Side-chain substitutions in an antibody Fv directed at a lysozyme inhibitor domain protein

The target is a C-type lysozyme inhibitor domain-containing protein from Cytophagales, possibly a single domain of it: MKKLVIAATLCLLVTAAAAQRRKPCDLFGTVYFVKDKLDADFTVYLEETESFADLVVYREDNALYADQRGVWFVTDRLGLAHYRVYVENIKGRADFTIHYTETRSFAGCN

The starting Fv, numbered sequentially along each chain, is: VH: QVQLQESGAEVMKPGASVKISCKATGYSSTIPQAEWVKQRPGHGLEWIGEIITVVPLTYYNEKFKGKATFTADTSSNTAYMQLSSLTSEDSAVYYCARWYEDDQYWGQGTTLTVSS VL: DIELTQSPATLSVTPGDSVSLSCRASQSIGDELHWYQQKSHESPRLLIKYATELASGIPSRFSGSGSGTDFTLSINSVETEDFGMYFCQQDLVTPYTFGGGTKLEIK

The predicted pose of the binder on its target:
């Protein structure tokens, strides 16, 4: 996502690791969790309280259904991933925070 | 205040397995993470790996793949590390450490002695 | 693996002295470095996170500096409770390696 909307010199400029984090409201699709921060497109912190999370995530079990904001298909195959995500242990270091929901209609931005 | 309590010291025979626990108390919600560290004289501190219980994810130092296995019981807020096929090189103090709300907490350590 | 080289191996000081401990990484790790204290018969305790941020409950006589490959832990006016081992750790690339430690001991 950051790679798409960003580089427009006149309109948009997005940096993945810049001092300014982006709200992740439009993140959806196939996600691969990486073990090294250097390999990540985004870093996330697992927020324990849903209302405090930047993005409420519903995990689909079929990639075709990960088709709207906050709906992720978690893959174990790097080559299929739209996004590589690292889980941060310190909230202030993460690009944004997420909370998992069991209810698809709750997925999305807070 | 968060406190981590590890299981007690163990004396084990070569070839056996042991399961070390790390229970977190003193807060109202489940801590989503635990990591494990080995300490022996002459080898310093060695990072064994990490479990992120919510996703879930497990990450192992390659040196400990096949030796260590991480699990967790979220209802009791307890992380576990099982060490298999014990040898004398597994004799060490094993620590758990857990990040919560931007602070890191350490267990008291579990001394494992593997002897014939 | 990223190697962290700590120096000196041992530092002998008198209470009240100010000291600096070095940690050098084998490749750039940005600010992804933590400092720990381990007193005799105790667990490690986080002192500094991300090279410069003092951990909760740590006295202000401790401070951290550096980025990239060269990092320093400073202790202003060493107190008797400060004697023990000091370790750095990186968490940029797995395995999250530790340095070999610096022993701070009474002169």
């Amino acid at each position: 996502m950051k790679k798409l909307v960003i580089a427009a010199t006149l309109c948009l400029l997005v940096t993945a690791a810049a001092a300014q984090r982006r709200k992740p409201c439009d993140l959806f699709g196939t996600v691969y969790f990486v073990k090294d921060k250097l390999d990540a497109d985004f870093t996330v912190y697992l927020e324990e309280t849903e209302s405090f999370a930047d993005l409420v995530v519903y995990r689909e079990d079929n990639a075709l259904y990960a088709d709207q904001r906050g709906v992720w298909f978690v893959t174990d195959r790097l080559g299929l991933a739209h996004y590589r995500v690292y889980v941060e242990n310190i909230k202030g270091r993460a690009d944004f925070t997420i909370h998992y929901t069991e209810t698809r209609s709750f997925a999305g931005c807070n | 205040q968060v406190q981590l309590q590890e299981s007690g010291a163990e004396v084990m025979k070569p070839g056996a397995s042991v399961k070390i626990s790390c229970k977190a108390t003193g807060y109202s919600s489940t801590i989503p993470q635990a990591e494990w560290v080995k300490q022996r004289p002459g080898h310093g501190l060695e990072w064994i790996g990490e479990i992120i219980t919510v996703v879930p994810l497990t990450y192992y130092n390659e040196k400990f793949k096949g030796k260590a296995t991480f699990t967790a019981d979220t209802s009791s807020n307890t992380a576990y590390m099982q060490l298999s096929s014990l040898t004398s090189e597994d004799s060490a103090v094993y620590y758990c450490a857990r990040w919560y709300e931007d602070d890191q907490y350490w267990g008291q350590g579990t001394t494992l002695t593997v002897s014939s | 693996d990223i190697e962290l080289t700590q120096s000196p191996a041992t530092l002998s000081v008198t209470p009240g002295d100010s000291v600096s401990l070095s940690c050098r990484a084998s490749q750039s790790i940005g600010d992804e470095l933590h400092w720990y204290q381990q007193k005799s018969h105790e667990s490690p305790r986080l002192l500094i996170k991300y090279a410069t941020e003092l951990a909760s409950g740590i006295p202000s006589r401790f401070s951290g500096s550096g980025s990239g490959t060269d990092f320093t832990l400073s202790i202003n006016s060493v107190e008797t409770e400060d004697f023990g081992m000091y370790f750095c750790q990186q968490d940029l690339v797995t395995p999250y390696t530790f340095g070999g430690g610096t022993k701070l001991e009474i002169k």

The site combines strand residues of the target (Phe33, Tyr45, Leu46, Tyr86, Val87, Tyr100), loop residues (Val34 to Asp36, Glu48, Arg59, Glu88 to Ile90) and helical residues (Lys37, Leu38, Lys91, Arg93). Below, binder residues are marked heavy or light, and all others belong to the target. Nothing here is measured: every structure and every effect on binding is a model's prediction. Each candidate is compared with the working design, the best so far.

1. Heavy Glu50His replaces a CDR-H2 acid that grazes Asn89. Predicted affinity falls. The histidine finds no steady partner, and heavy Val54 loses Leu46. The lost charge or the added ring may unsettle the surrounding loops.

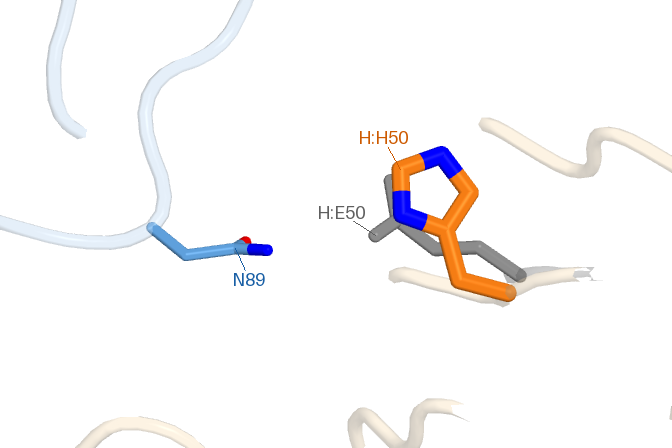
Heavy Glu50His beside Asn89, with the old side chain gray, the new one orange and target residues blue. Only one of the repeated predictions is pictured each time, with dashes for its possible hydrogen bonds; only those that persist from model to model count as bonds in the text.

2. Heavy Pro32Lys alters a CDR-H1 residue with no steady target contact. It is predicted to be tolerated but is not adopted. The lysine hydrogen-bonds to the Leu46 backbone, a gain perhaps offset by the cost of immobilizing a flexible side chain.

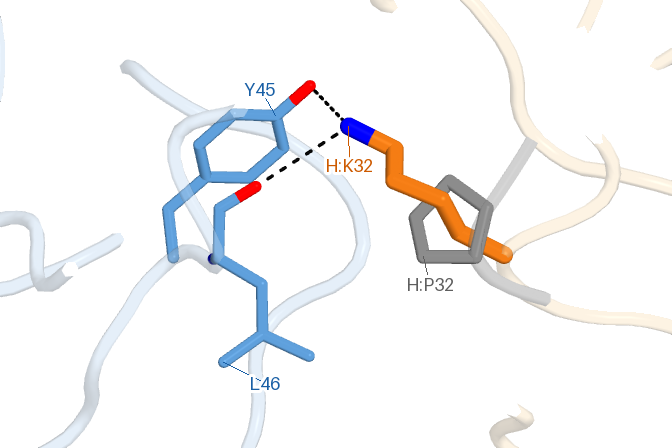
Heavy Pro32Lys with Tyr45 and Leu46.

3. Heavy Glu50Ile and Leu57Asp change the acid near Asn89 and a CDR-H2 leucine resting on Phe33. The pair is predicted to be severely damaging. No reliable binding arrangement emerges. A carboxylate would suit the aromatic face of Phe33 poorly, but either substitution could be responsible.

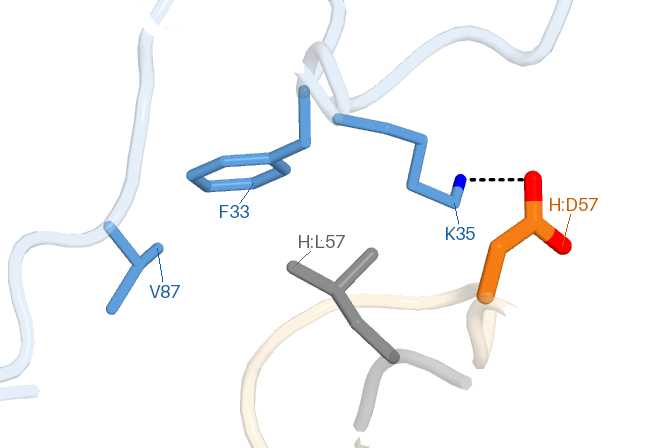
Heavy Leu57Asp with Phe33, Lys35 and Val87.

4. Light Asp91Pro removes a CDR-L3 salt bridge to Lys37. The candidate outperforms in silico and becomes the working design. Proline only brushes Lys37 and Tyr86, while light Leu92 trades its backbone hydrogen bond with Lys37 for packing. These contacts hardly explain the gain; proline may stiffen the loop in a useful shape.

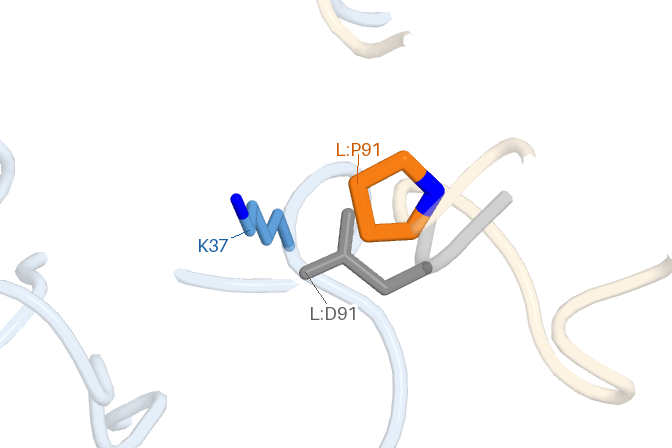
Light Asp91Pro with Lys37.

5. Light Glu32Tyr replaces a CDR-L1 acid that lies against Lys37 and forms salt bridges with it and Arg93. Predicted affinity falls sharply. Tyrosine preserves only the packing on Lys37, suggesting that charge pairing is this position's main contribution.

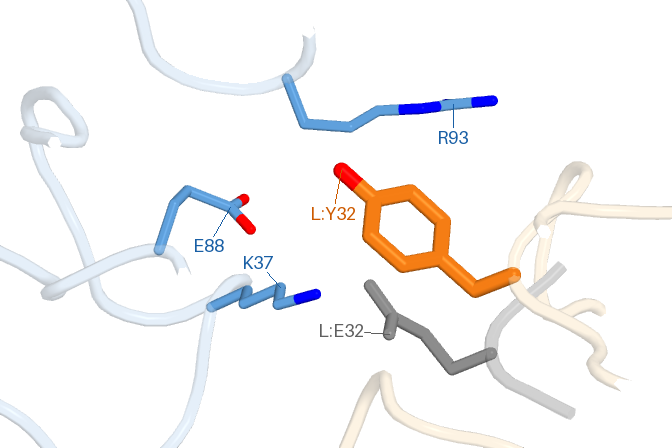
Light Glu32Tyr with Lys37, Glu88 and Arg93.

6. Light Ile29Ser and Tyr50Phe alter a CDR-L1 residue without a steady partner and a CDR-L2 ring lying on Ile90 and Arg93. Predicted affinity is essentially unchanged, and the working design stands. Phenylalanine packs on the same residues, so the hydroxyl appears dispensable.

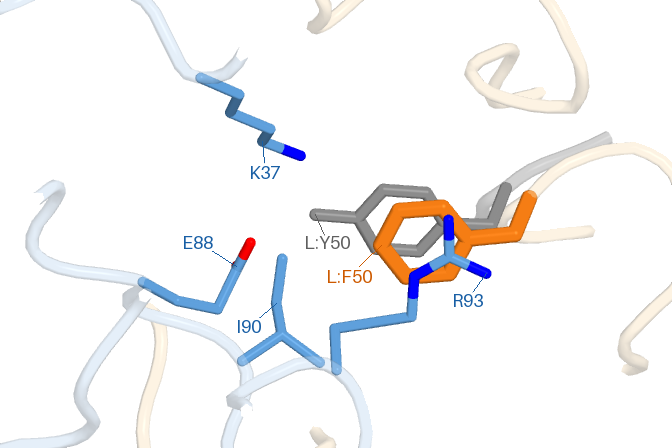
Light Tyr50Phe with Lys37, Glu88, Ile90 and Arg93.

7. Heavy Tyr59Arg accompanies light Ser28Gly and Leu92Arg. The CDR-H2 tyrosine covers Val34 and Lys35 and bonds to the Val34 backbone, the serine has no steady contact, and the leucine sits on Lys37 and Leu38. The set is expected to reduce affinity greatly. Heavy Arg59 shifts to Lys35 and Tyr86, light Arg92 makes only glancing contacts, and light Glu32 loses Arg93. Adding positive charge beside target lysines is a plausible cause.

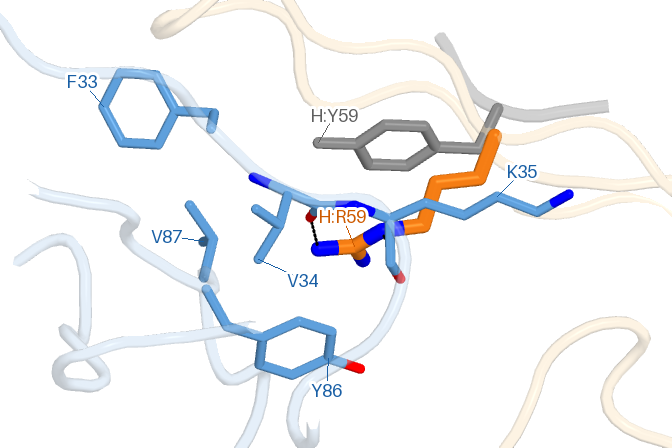
Heavy Tyr59Arg with Phe33, Val34, Lys35, Tyr86 and Val87.

8. Light Asp31Leu, Glu32Ile and Tyr50Leu make aliphatic the three residues that meet Arg93, which also reach Lys37 and Ile90. The candidate underperforms badly in silico. The model cannot place it with confidence, probably because this basic patch loses both CDR-L1 acids.

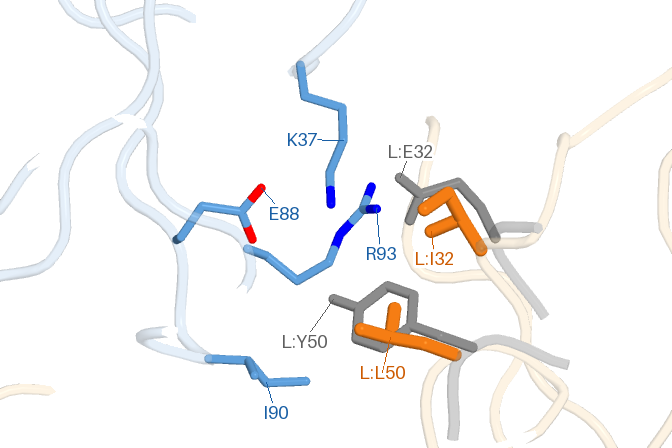
Light Tyr50Leu and Glu32Ile with Lys37, Glu88, Ile90 and Arg93.

9. Heavy Glu50Tyr puts a large ring where the acid skims Asn89. It is predicted to be damaging. Tyrosine scarcely reaches Lys35, heavy Gln33 leaves Asn89, and heavy Tyr59 stops packing on Val34. As with histidine, crowding or loss of charge may disturb the neighbours.

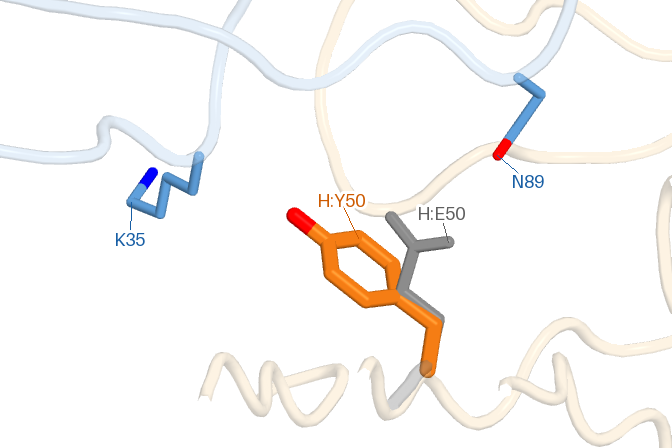
Heavy Glu50Tyr with Lys35 and Asn89.

10. Heavy Val54Ser and Tyr59Phe remove a valine resting on target Tyr100 and the hydroxyl of the ring that bonds to the Val34 backbone. They are predicted to be tolerated, though not retained. The serine's backbone bonds to target Arg59, and phenylalanine still covers Val34 and Lys35, so the ring probably matters more than its hydroxyl.

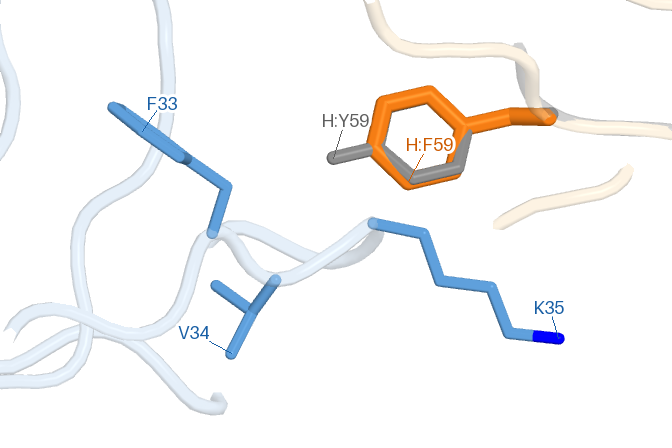
Heavy Tyr59Phe with Phe33, Val34 and Lys35.

11. Heavy Ile31Leu joins light Val93Lys and Tyr96Lys. The isoleucine has no steady partner; in CDR-L3, the valine grazes Asp36 and Leu38, and the tyrosine hydrogen-bonds to Tyr86 and the Lys35 backbone. Predicted affinity rises, and all three enter the working design. Light Lys96 keeps the Tyr86 bond, light Lys93 brushes Asp36, and the leucine stays uninvolved. Attraction to Asp36 might help, but the contacts offer no clear explanation.

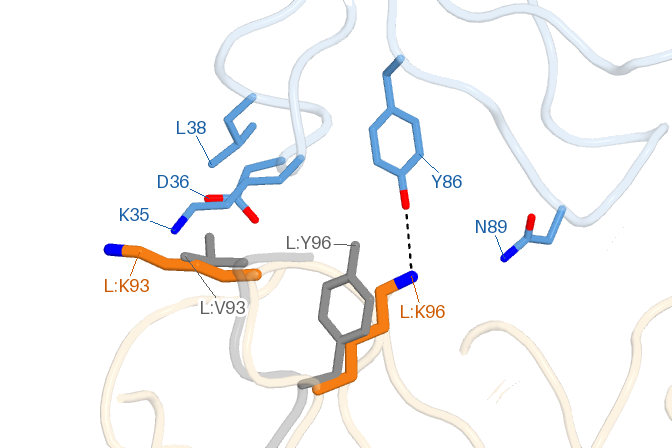
Light Tyr96Lys and Val93Lys with Lys35, Asp36, Leu38, Tyr86 and Asn89.

12. Light Tyr50Arg, Pro91Phe and Leu92Glu replace a ring now bonded to Glu88 as well as covering Ile90 and Arg93, the proline near Tyr86, and the leucine on Lys37 and Leu38. A steep fall in predicted affinity follows. Light Arg50 leaves Ile90 and lies close to Arg93, where repulsion is likely. The glutamate keeps only Leu38 and light Lys96 loses Tyr86, so CDR-L3 may share the blame.

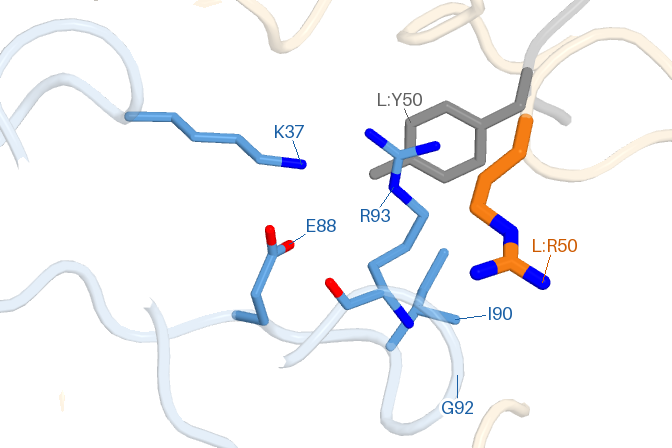
Light Tyr50Arg with Lys37, Glu88, Ile90 and Arg93.

13. Heavy Leu57Phe enlarges the residue on Phe33, while light Asp31Thr removes a salt bridge to Arg93. Together they are predicted to be highly damaging. The new ring meets Phe33, but heavy Val55 no longer does. Threonine has no steady partner, and light Glu32 also loses Arg93, although light Glu53 picks it up. Crowding and disrupted charge pairing could both contribute.

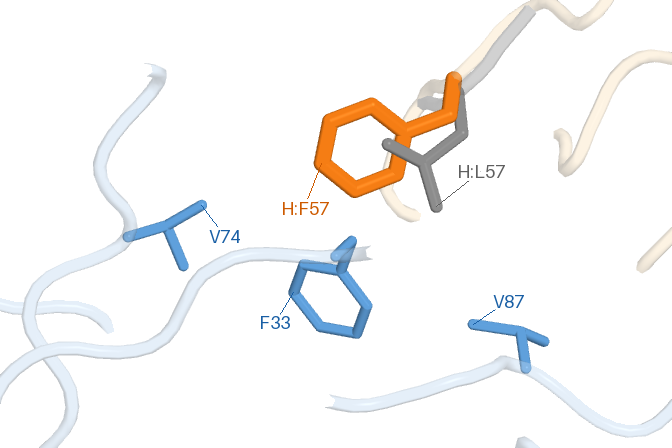
Heavy Leu57Phe with Phe33, Val74 and Val87.

14. Heavy Leu57Val shortens the residue on Phe33, and heavy Glu101Lys reverses the charge of a CDR-H3 residue whose backbone bonds to Tyr45. The pair is expected to enhance affinity and is carried forward. The lysine forms a salt bridge with Glu48, while the valine loses steady contact and heavy Tyr59 gains a bond to the Phe33 backbone. The new charge pair is the likeliest reason, though it is not tested alone.

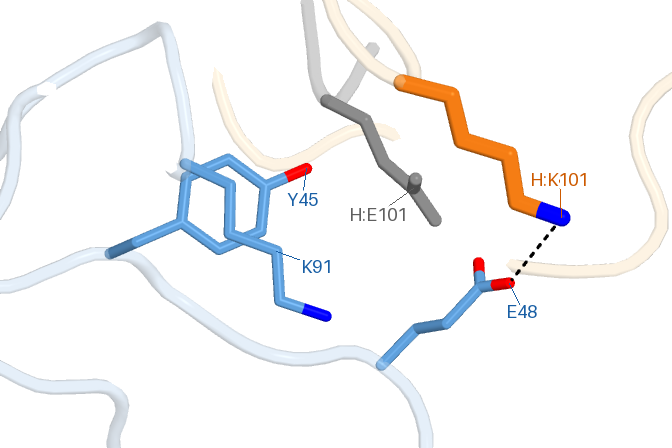
Heavy Glu101Lys with Tyr45, Glu48 and Lys91.

15. Heavy Tyr59Glu, heavy Tyr100Met and light Tyr50Phe replace tyrosines that engage, respectively, Phe33 to Lys35, Glu48, and Ile90 with Arg93. Predicted affinity falls far. The glutamate retains only Lys35, methionine merely grazes Tyr45, and heavy Asp102 loses Ile90 and Lys91. Phenylalanine packs as before and was tolerated earlier, which points toward the heavy substitutions.

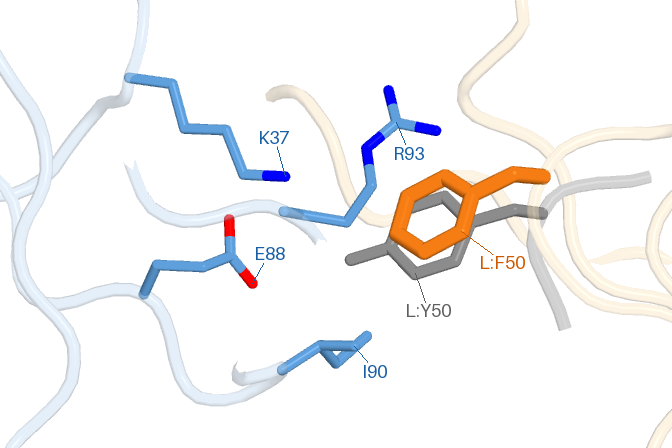
Light Tyr50Phe with Lys37, Glu88, Ile90 and Arg93.

16. Heavy Pro32Trp, light Asp31Gln and light Lys96Leu change a proline now resting on Leu46, an acid paired with Arg93, and the lysine bonded to Tyr86. This candidate underperforms in silico. Tryptophan and glutamine find no steady partners, leucine moves onto Lys35, and heavy Tyr100 and Lys101 release Glu48. The lost polar pairings probably outweigh a new salt bridge from heavy Glu50 to Lys35.

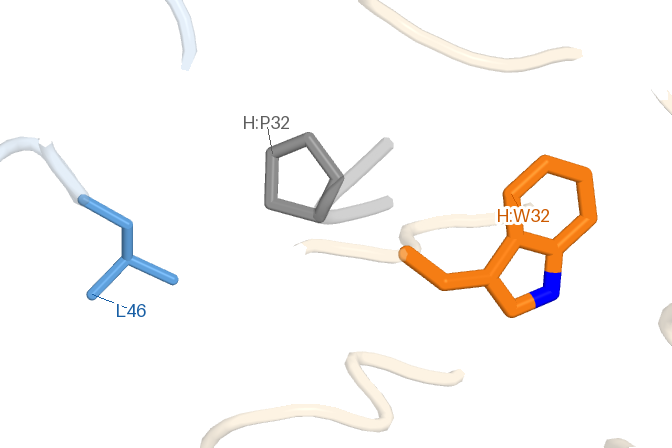
Heavy Pro32Trp with Leu46.

17. Heavy Asp102Gly removes a CDR-H3 side chain that lies on Ile90 and bonds to the Lys91 backbone; light Asp31Leu and Tyr50Gly remove an acid at Arg93 and the ring over Ile90 and Arg93. The combination is expected to reduce affinity markedly. All three replacements make only slight contact, and CDR-H3 loses its bonds to Glu48. The two glycines probably leave the Ile90 region poorly supported, compounding the lost charge.

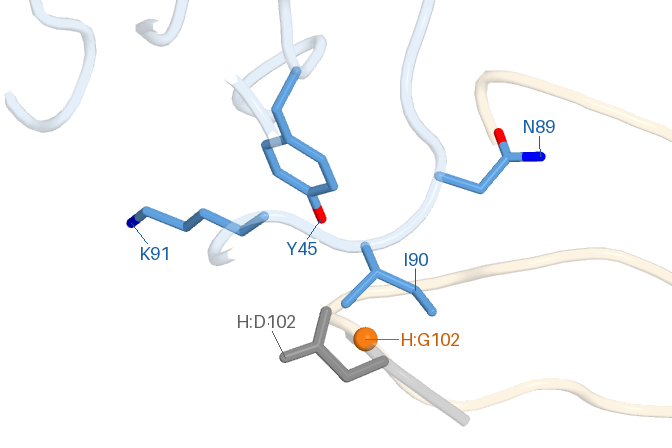
Heavy Asp102Gly with Tyr45, Asn89, Ile90 and Lys91.

18. Light Tyr50Gln exchanges the ring on Ile90 and Arg93 for an amide. Predicted affinity holds level, and the working design is kept. Glutamine packs on both residues and light Lys49 also reaches Ile90, suggesting that aromaticity is unnecessary here.

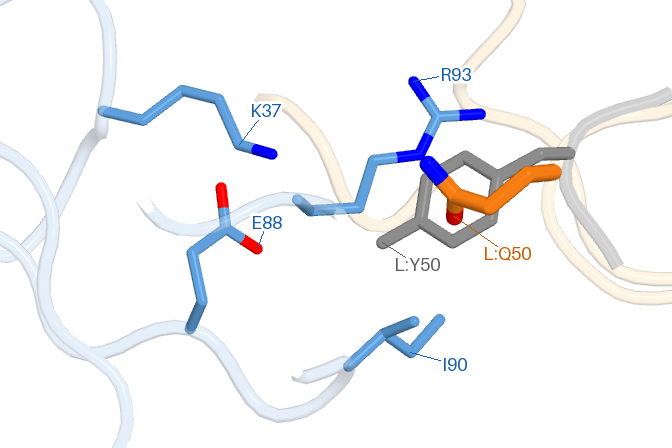
Light Tyr50Gln with Lys37, Glu88, Ile90 and Arg93.

The best design is candidate 14, carrying heavy Ile31Leu, Leu57Val and Glu101Lys with light Asp91Pro, Val93Lys and Tyr96Lys. It far outperforms the start in silico, with a confidently modelled interface, and its sequence is: VH: QVQLQESGAEVMKPGASVKISCKATGYSSTLPQAEWVKQRPGHGLEWIGEIITVVPVTYYNEKFKGKATFTADTSSNTAYMQLSSLTSEDSAVYYCARWYKDDQYWGQGTTLTVSS VL: DIELTQSPATLSVTPGDSVSLSCRASQSIGDELHWYQQKSHESPRLLIKYATELASGIPSRFSGSGSGTDFTLSINSVETEDFGMYFCQQPLKTPKTFGGGTKLEIK

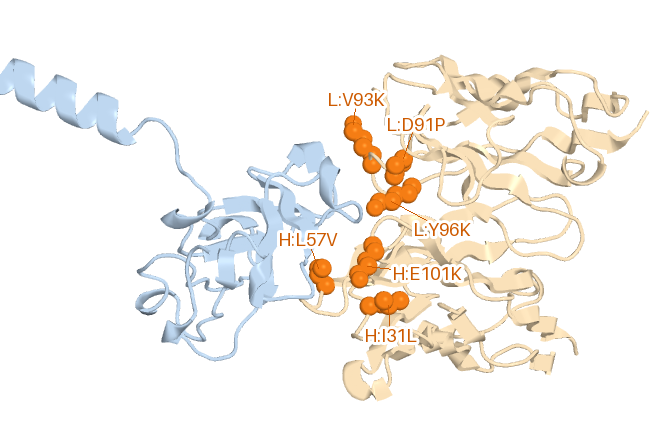
The final complex, with the target pale blue, the binder pale orange and side chains that differ from the start as orange spheres.

The predictions favor matching charge on both sides of the site. Lys37 and Arg93 call for acids at light 31 and 32, most clearly at 32, where a single substitution isolates the effect. Glu48 suits a lysine at heavy 101, alongside hydrogen bonds from heavy Ser29 and Tyr100. Not every salt bridge is needed, since proline does better than aspartate at light 91.

Elsewhere, the models favor small hydrophobic residues at heavy 52 and 55 against Val87 and Phe33, an aromatic ring at heavy 59 over Val34 and Lys35, and leucine at light 92 on Lys37 and Leu38. Ile90 is held by heavy Trp99 and Asp102 and by a sizeable neutral residue at light 50, whether tyrosine, phenylalanine or glutamine. Light Thr94 and Lys96 supply hydrogen bonds to Asp36 and Tyr86. The predictions argue against rings in place of heavy Glu50 and against removing the CDR-L1 acids. Less certainly, because these substitutions appear only in combinations, they also disfavor arginine at light 50, charge at heavy 59 or light 92, and glycines around Ile90.